Engineer: The target is phosphoribosyl-ATP diphosphatase from Xanthobacteraceae.

Target sequence: MSDSIRRLHAAVVATRRGRNPSPRTARLFAKGRSFIAKKVAEEAVEVALDGVTGDTAGTVRESADLLYNLVVLWVELDIDPEDVWAEMRRREELMGMAEKLPKRGGKHGPGVLNGDLFQDSRSRDSRSHTDLPADFLSVARREGADPGGSPGKAQGAGRRR

Starting minibinder: SLQDDGLSAVLTGSVVVLRLAAALGPRRAATIRELKRLFRQFTSSIDEGDSAEEMEEALEDHISRSRRVAAQ

This is the structural model for those sequences.
């Protein structure tokens, strides 16, 4: 399982406490909650636009940027990522319970794994195409490209001429 | 505050670009990619803005450019 969100959260918390210099992240906290919410909205729009066009690589990059800004927002609100995962697990349990009620006793349908929605990320029956990949975030950084959400990187500042 | 003005401008500009993209649909992918480029320019302008007036001007420019691109 990838722990990229856990590592990112720890780094963002450290920056908020003044222990890990990250000028971009520190600037977000200095600007405050409304500004952080604005960055979340911006990245969500970019994910949606790339999604509409089917731009898989763009969607990966903008999803990483969205997650970064979401984690900053969570820290601003004193939310631990585990709080979010606990909510997702709770919803998976509710869906699993609803699917376990047999209609007329014939169906062995309880082959629904309670964790398919959350453990596999998106309820694929064979688990072979599960979207619970522990490494889905780690792939976004492999090409030496910045995810665009990196707090210390100014895109094109002073370079665009 | 100025941060609240920036959030308001971005939310308004977001609705505009998303409604245009929904009307165009995936068959107009190149146009939607141009709308994304314009949106990034707009949000950079909001980040650089020093007054509510500058942010309002950036928003109006964004709306105008986005509508023009979508109409092509």
């Amino acid at each position: 399982m990838s722990d990229s969100i856990r590592r990112l959260h720890a780094a963002v918390v450290a920056t908020r406490r003044g222990r890990n210099p990250s000028p971009r992240t520190a600037r977000l906290f200095a600007k405050g909650r409304s500004f952080i919410a604005k960055k979340v909205a911006e990245e969500a729009v970019e994910v949606a636009l790339d999604g509409v066009t089917g731009d898989t690589a763009g969607t990966v990059r903008e999803s990483a940027d969205l997650l970064y800004n979401l984690v900053v927002l969570w820290v601003e609100l004193d939310i631990d990522p585990e709080d979010v995962w606990a909510e997702m697990r709770r919803r998976e349990e509710l869906m699993g319970m609803a699917e376990k009620l047999p209609k007329r006793g014939g169906k062995h349908g309880p082959g629904v794994l309670n964790g398919d929605l959350f453990q596999d990320s998106r309820s694929r029956d064979s688990r072979s195409h599960t979207d619970l990949p522990a490494d889905f975030l780690s792939v976004a950084r492999r090409e030496g490209a910045d995810p665009g959400g990196s707090p210390g990187k100014a895109q094109g500042a002073g370079r665009r001429r | 505050s100025l941060q609240d003005d920036g959030l308001s401008a971005v939310l308004t500009g977001s609705v505009v670009v998303l409604r245009l993209a929904a009307a165009l649909g995936p068959r107009r992918a190149a146009t939607i990619r141009e709308l994304k480029r314009l949106f990034r320019q707009f949000t950079s302008s909001i980040d650089e803005g020093d007054s509510a007036e500058e942010m309002e001007e950036a928003l109006e420019d964004h709306i105008s450019r986005s509508r023009r691109v979508a109409a092509q």

Analyst: All structures and binding effects discussed here are computed, not measured.

Engineer: What does L11Y/I32Q do to the binder?

Analyst: Predicted affinity decreases sharply. Binder Ile32 originally rests against target Leu49, Val52 and Thr53, while binder Leu11 only grazes target Ala41. The variant has no reliable placement. A polar glutamine may suit that largely hydrophobic patch poorly, though the bulky tyrosine could also contribute.

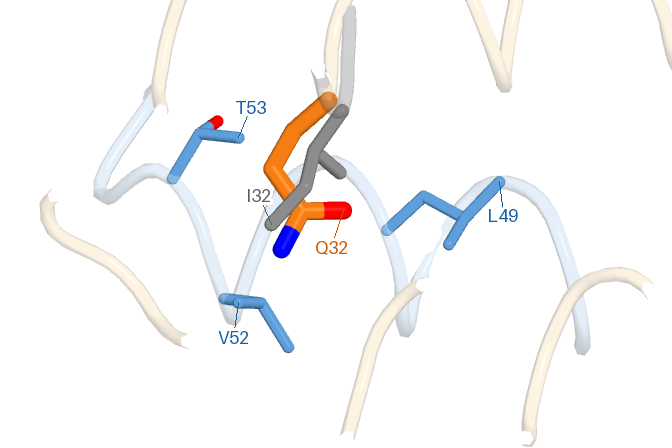
I32Q overlaid on the earlier pose, with the old side chain gray, the new one orange, and target Leu49, Val52 and Thr53 blue. In every panel, a dashed line is a polar contact in that particular model; the description keeps to bonds found in a majority of the models.

Engineer: What about A29M/D47E on the starting design?

Analyst: It is a far poorer predicted binder, with no dependable docking. Binder Ala29 originally meets target Thr53, and binder Asp47 forms salt bridges with target Lys38 and Lys39. Both replacements are longer and preserve charge, so size may be the problem.

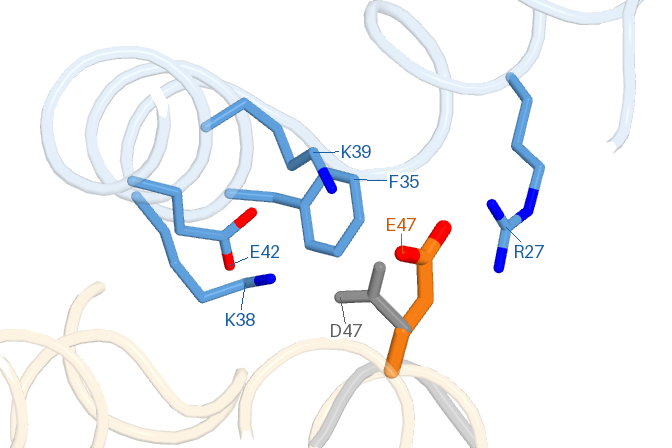
D47E overlaid near target Phe35, Lys38, Lys39 and Glu42.

Engineer: And L18F/P26A?

Analyst: It underperforms in silico. Binder Phe18 keeps leucine's contact with target Val45 and adds Ala48, while loop position 26 still skims target Val52. As the binder shifts, its Val17 gains target Leu49 but its Phe39 loses target Glu46. Extra local contact may come at a cost elsewhere.

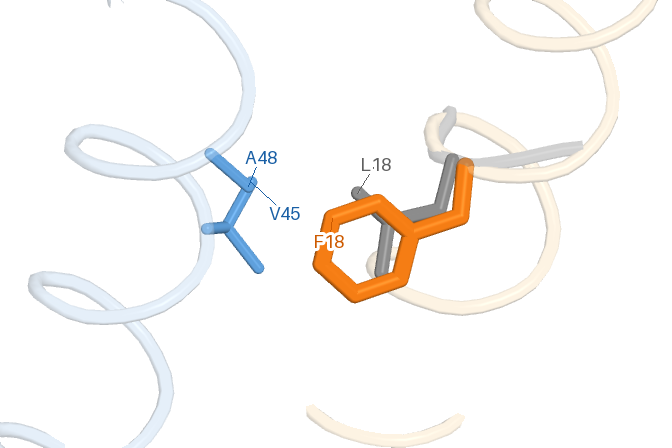
L18F beside target Val45 and Ala48.

Engineer: How does L18M/R40D fare?

Analyst: It is expected to reduce affinity greatly, and its placement is uncertain. Binder Arg40 starts with salt bridges to target Glu46 and Glu62, which would probably repel aspartate. The effect of the binder's flexible Met18, replacing leucine against target Val45, cannot be separated out.

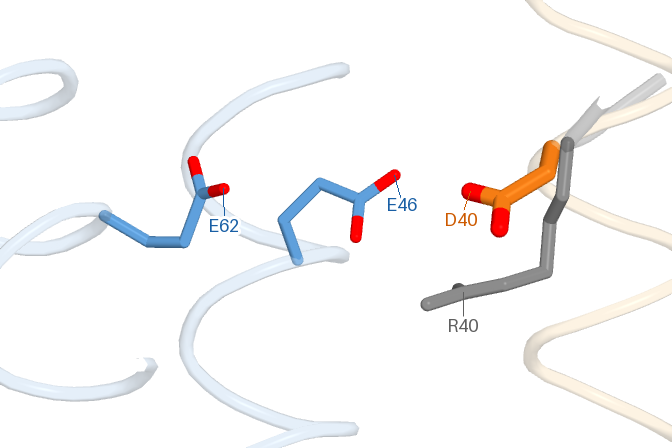
R40D with target Glu46 and Glu62.

Engineer: What happens with A21L/I32Q?

Analyst: The pair is predicted to be very harmful, leaving no convincing complex. Binder Ala21 originally just brushes target Leu49, part of the patch that binder Ile32 covers. Both variants containing Gln32 fare badly, suggesting that the patch prefers a nonpolar partner, although neither isolates that mutation.

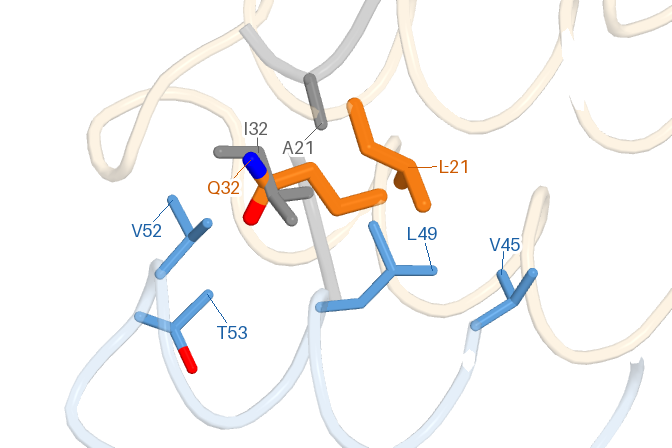
A21L/I32Q overlaid near target Val45, Leu49, Val52 and Thr53.

Engineer: And L18R/I32F?

Analyst: Predicted affinity decreases steeply, with no trustworthy binding mode. Binder Arg18 puts a charge where leucine meets target Val45. Binder Phe32 stays hydrophobic, but its ring may be too large for the space by target Leu49, Val52 and Thr53.

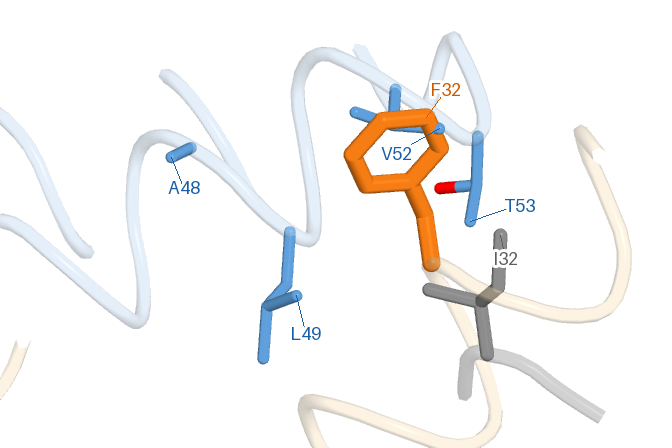
I32F overlaid near target Ala48, Leu49, Val52 and Thr53.

Engineer: What does L18Y/F39M give?

Analyst: A much poorer predicted binder, without a reliable pose. The binder's Phe39 normally spans target Glu42, Val45 and Glu46, and its Leu18 shares Val45. Removing one ring and adding another nearby may spoil the fit around that valine.

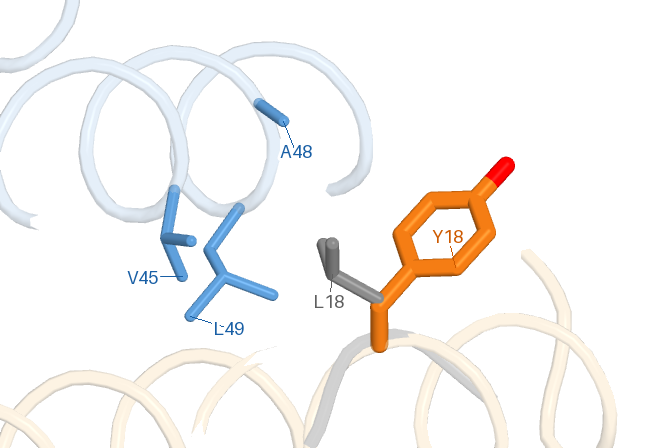
L18Y overlaid near target Val45, Ala48 and Leu49.

Engineer: How about V10A/L11A/P26S/K36R?

Analyst: It underperforms badly in silico and cannot be placed with confidence. Binder Val10 originally contacts target Lys38 and Glu42, while binder Lys36 lies along target Glu46 and Leu49 and pairs with Asp50 and Glu62. Binder Leu11 and Pro26 are peripheral. The alanines remove nonpolar surface, and arginine's broader tip may fit differently despite keeping the charge.

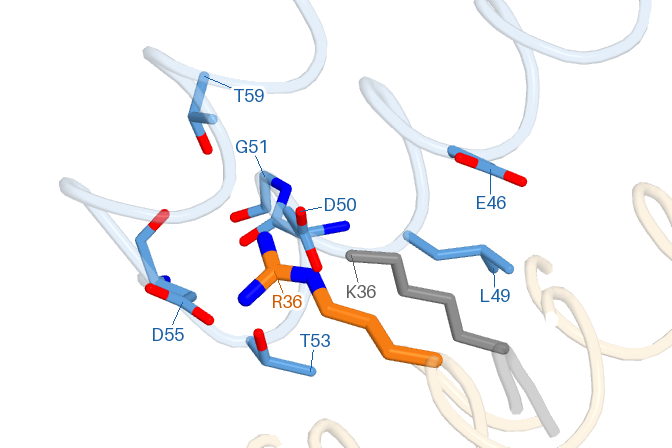
K36R overlaid near target Glu46, Leu49 and Asp50.

Engineer: And L7E/V10K/L18M/A21F?

Analyst: This set is expected to reduce affinity severely, and no clear complex emerges. Binder Leu7 normally nestles against target Ser34, Ala37 and Lys38, sharing that lysine with binder Val10. Charging both positions plausibly disrupts this packing, though the mutations facing target Val45 and Leu49 may matter too.

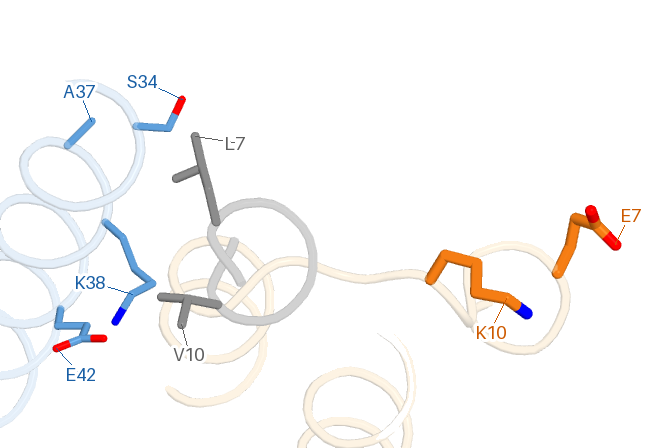
L7E/V10K overlaid near target Ser34, Ala37, Lys38 and Glu42.

Engineer: What about R40Q/E56Q?

Analyst: It is a better predicted binder and becomes the current lead. Binder Gln40 still touches target Glu46 but gives up arginine's salt bridges to Glu46 and Glu62. Binder position 56, on the third helix, has no lasting target contact before or after. The pose shifts, and the contacts do not explain the gain.

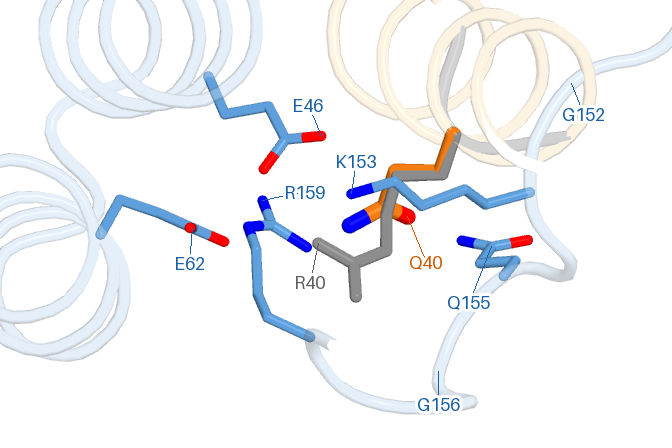
R40Q with target residues including Glu46, Glu62 and Arg159.

Engineer: What does L7A/L59D do to that lead?

Analyst: It is predicted to be highly harmful, leaving the docking unresolved. Alanine trims binder Leu7, which lies against target Ser34 and Lys38. Binder Leu59 has no persistent target contact, but a charge there might destabilize the binder's own fold.

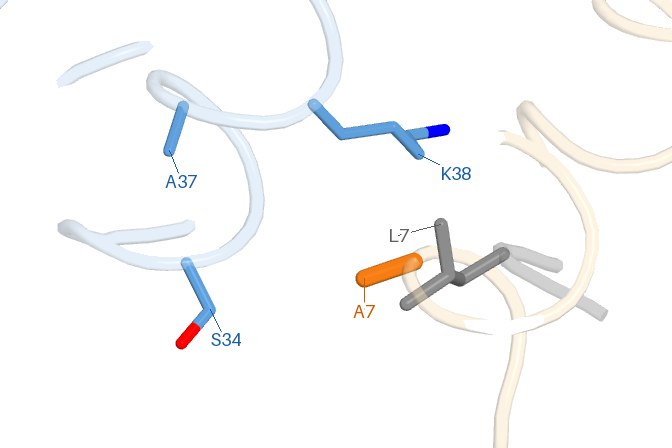
L7A beside target Ser34, Ala37 and Lys38.

Engineer: And L11I/S45T/I46L/E57R?

Analyst: Predicted affinity decreases. Binder positions 11 and 45 lose faint contacts with target Ala41 and Gly152, while 46 and 57 still graze target Lys38 and Gly149. The binder moves, gaining contacts with target Phe35, Glu42 and Leu49 but losing the hydrogen bond from its Asp4 to target Ser34. That trade may be unfavorable.

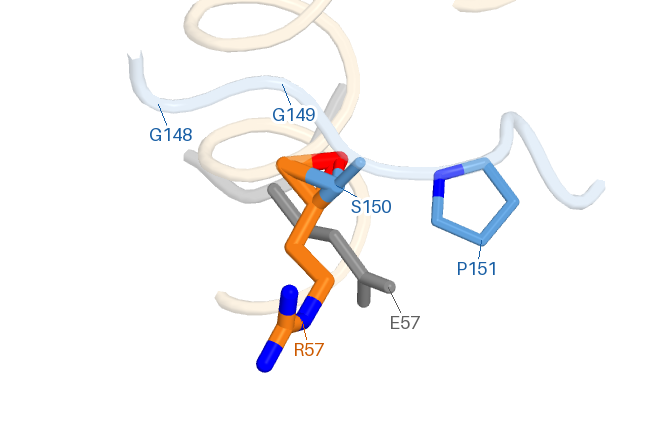
E57R near target Gly148, Gly149, Ser150 and Pro151.

Engineer: How does D4E/L7F/L18N/L59I compare?

Analyst: It is a far poorer predicted binder, with no credible placement. It enlarges binder Asp4 and Leu7, both partners of target Ser34, and makes the binder residue facing target Val45 polar. Any of these could hurt, while binder position 59 has no regular target contact to lose.

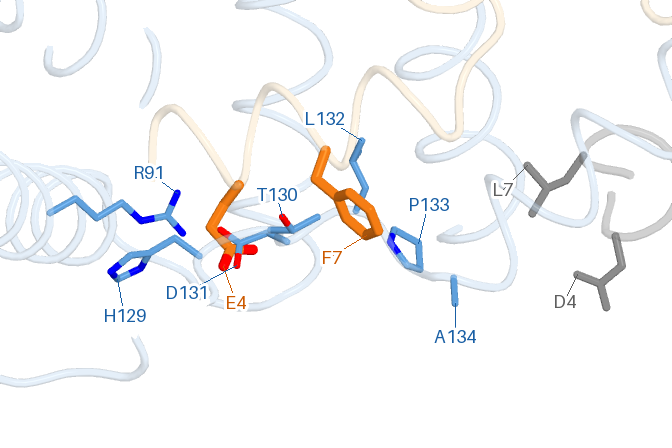
D4E/L7F overlaid near target Arg91, His129, Asp131 and Leu132.

Engineer: What about Q3E/S44R?

Analyst: It outperforms the current lead in silico and replaces it. Binder Gln3 rests on target Phe35, whereas Glu3 forms a salt bridge with target Lys31 in a shifted pose. Binder position 44 stays free of steady target contact. The new charge pair is a plausible cause, though the mutations are not tested separately.

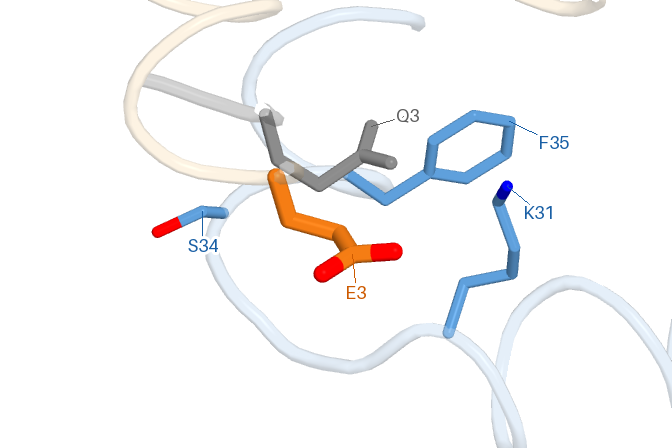
Q3E with target Lys31, Ser34 and Phe35.

Engineer: And E3Q/V15E/A29N/T43S?

Analyst: It is expected to reduce affinity substantially. Binder Gln3 trades the salt bridge for a hydrogen bond to the backbone of target Lys31, and binder Glu15 loses valine's contact with target Phe136. Binder Asn29 and Ser43 retain target Thr53 and Glu42, respectively. The pose shifts, also parting binder Leu7 from target Ser34, and contacts gained elsewhere apparently do not compensate.

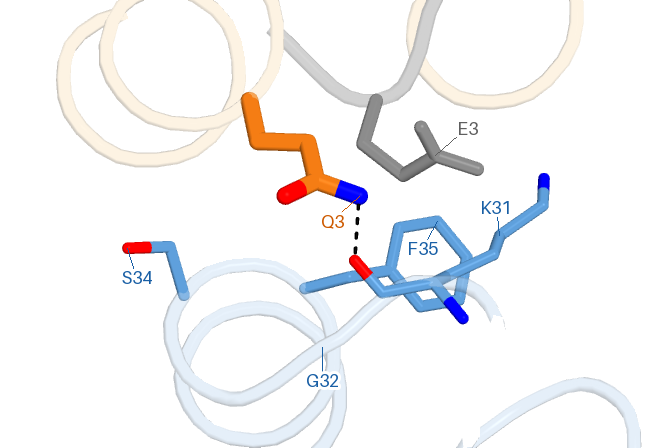
E3Q beside target Lys31, Gly32, Ser34 and Phe35.

Engineer: What comes of L7N/L18Q/A29G/Q40T?

Analyst: Predicted affinity decreases markedly, and the binding mode is unclear. Binder leucines facing target Ser34, Lys38 and Val45 become polar, while the side chains meeting target Thr53 and Glu46 shrink. Lost hydrophobic packing is a likely factor, and glycine may loosen the second helix.

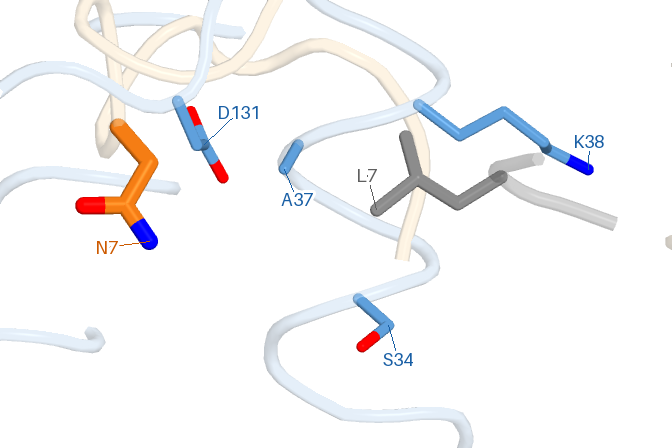
L7N overlaid near target Ser34, Ala37 and Lys38.

Engineer: How about E3I/P26A?

Analyst: It underperforms heavily in silico. Binder Ile3 touches target Lys31, Ser34 and Phe35 but cannot form glutamate's salt bridge. Binder position 26 still skims target Val52, and the shifted binder's Asp47 loses target Phe35. This suggests charge matters at position 3, although P26A, present in another poorer variant, may contribute.

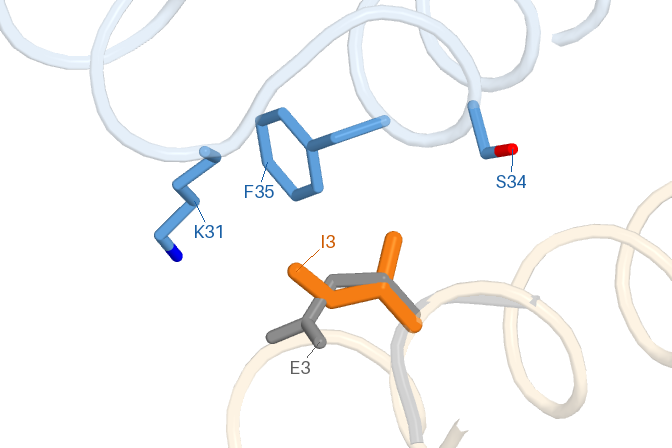
E3I with target Lys31, Ser34 and Phe35.

Engineer: And L18F/F39M/Q40K/D47T?

Analyst: The combination is predicted to be strongly harmful, with no well-defined complex. Binder Thr47 lacks the charge that pairs aspartate with target Lys38 and Lys39. Both binder residues around target Val45 change too, as does position 40 beside target Glu46, so the cause cannot be pinned down.

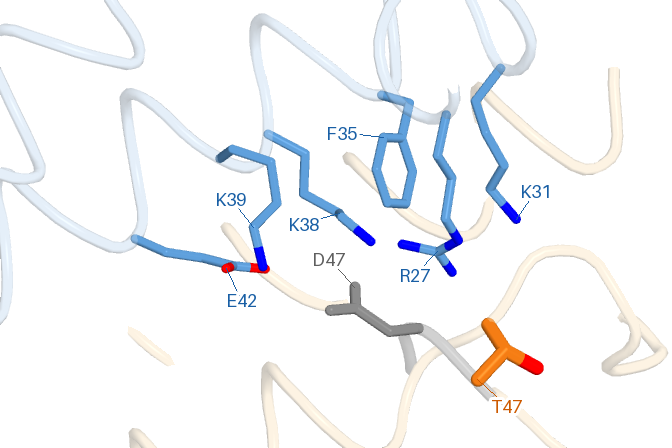
D47T overlaid near target Phe35, Lys38, Lys39 and Glu42.

Engineer: What does T31S/I32V/E34Q/G49A do?

Analyst: It is expected to enhance affinity and becomes the current lead. Binder Val32 meets target Leu49, Val52 and Thr53, whereas Ile32 in the preceding lead meets only Leu49 and Thr53. The other mutated positions have no sustained target contact either way. The smaller branched side chain may seat better, but indirect effects from the others remain possible.

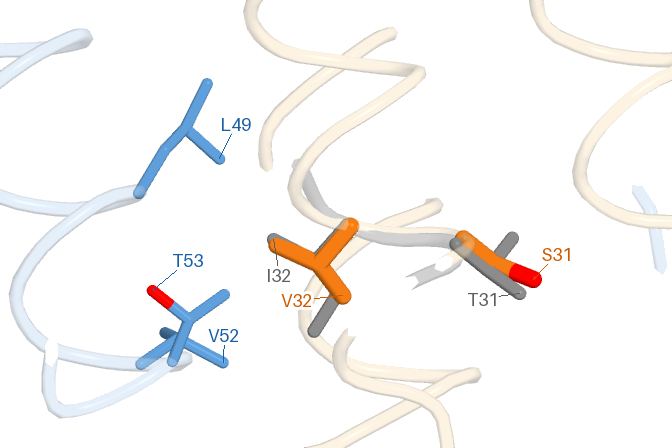
T31S/I32V near target Leu49, Val52 and Thr53.

Engineer: Which design is best overall?

Analyst: That lead, carrying Q3E/T31S/I32V/E34Q/R40Q/S44R/G49A/E56Q. It is a far better predicted binder than the start, with a confidently modelled interface.

Final sequence: SLEDDGLSAVLTGSVVVLRLAAALGPRRAASVRQLKRLFQQFTRSIDEADSAEEMQEALEDHISRSRRVAAQ

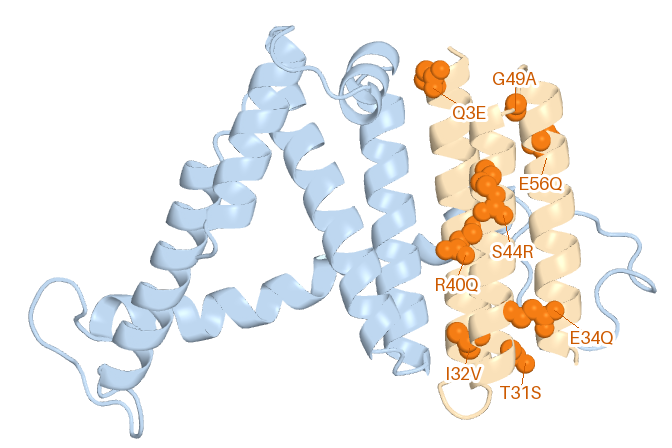
The final complex, with the target pale blue, the binder pale orange and side chains differing from the start as orange spheres.

Engineer: What does this target want from a binder?

Analyst: The predictions favor two helices presenting closely fitted nonpolar side chains. On the first, binder Leu7 and Val10 sit around target Lys38, while binder Val15, Val17 and Leu18 meet target Ala140, Leu49 and Val45, respectively. On the second, the binder's aromatic Phe39 also covers target Val45, its compact Val32 fits target Leu49, Val52 and Thr53, and its small Ala29 adjoins that threonine.

They also favor complementary polar groups around this core: acidic binder Glu3 for target Lys31, acidic binder Asp47 for target Lys38 and Lys39, and basic binder Lys36 for target Asp50 and Glu62. Binder Asp4 and Gln40 supply hydrogen bonds to target Ser34 and Glu46.

Variants are disfavored when they put polar or bulkier residues at binder positions 7, 18 or 32, remove the ring at 39, drop the acid at 3 or 47, or add one at 40. Because every variant combines mutations, each of these preferences remains an inference.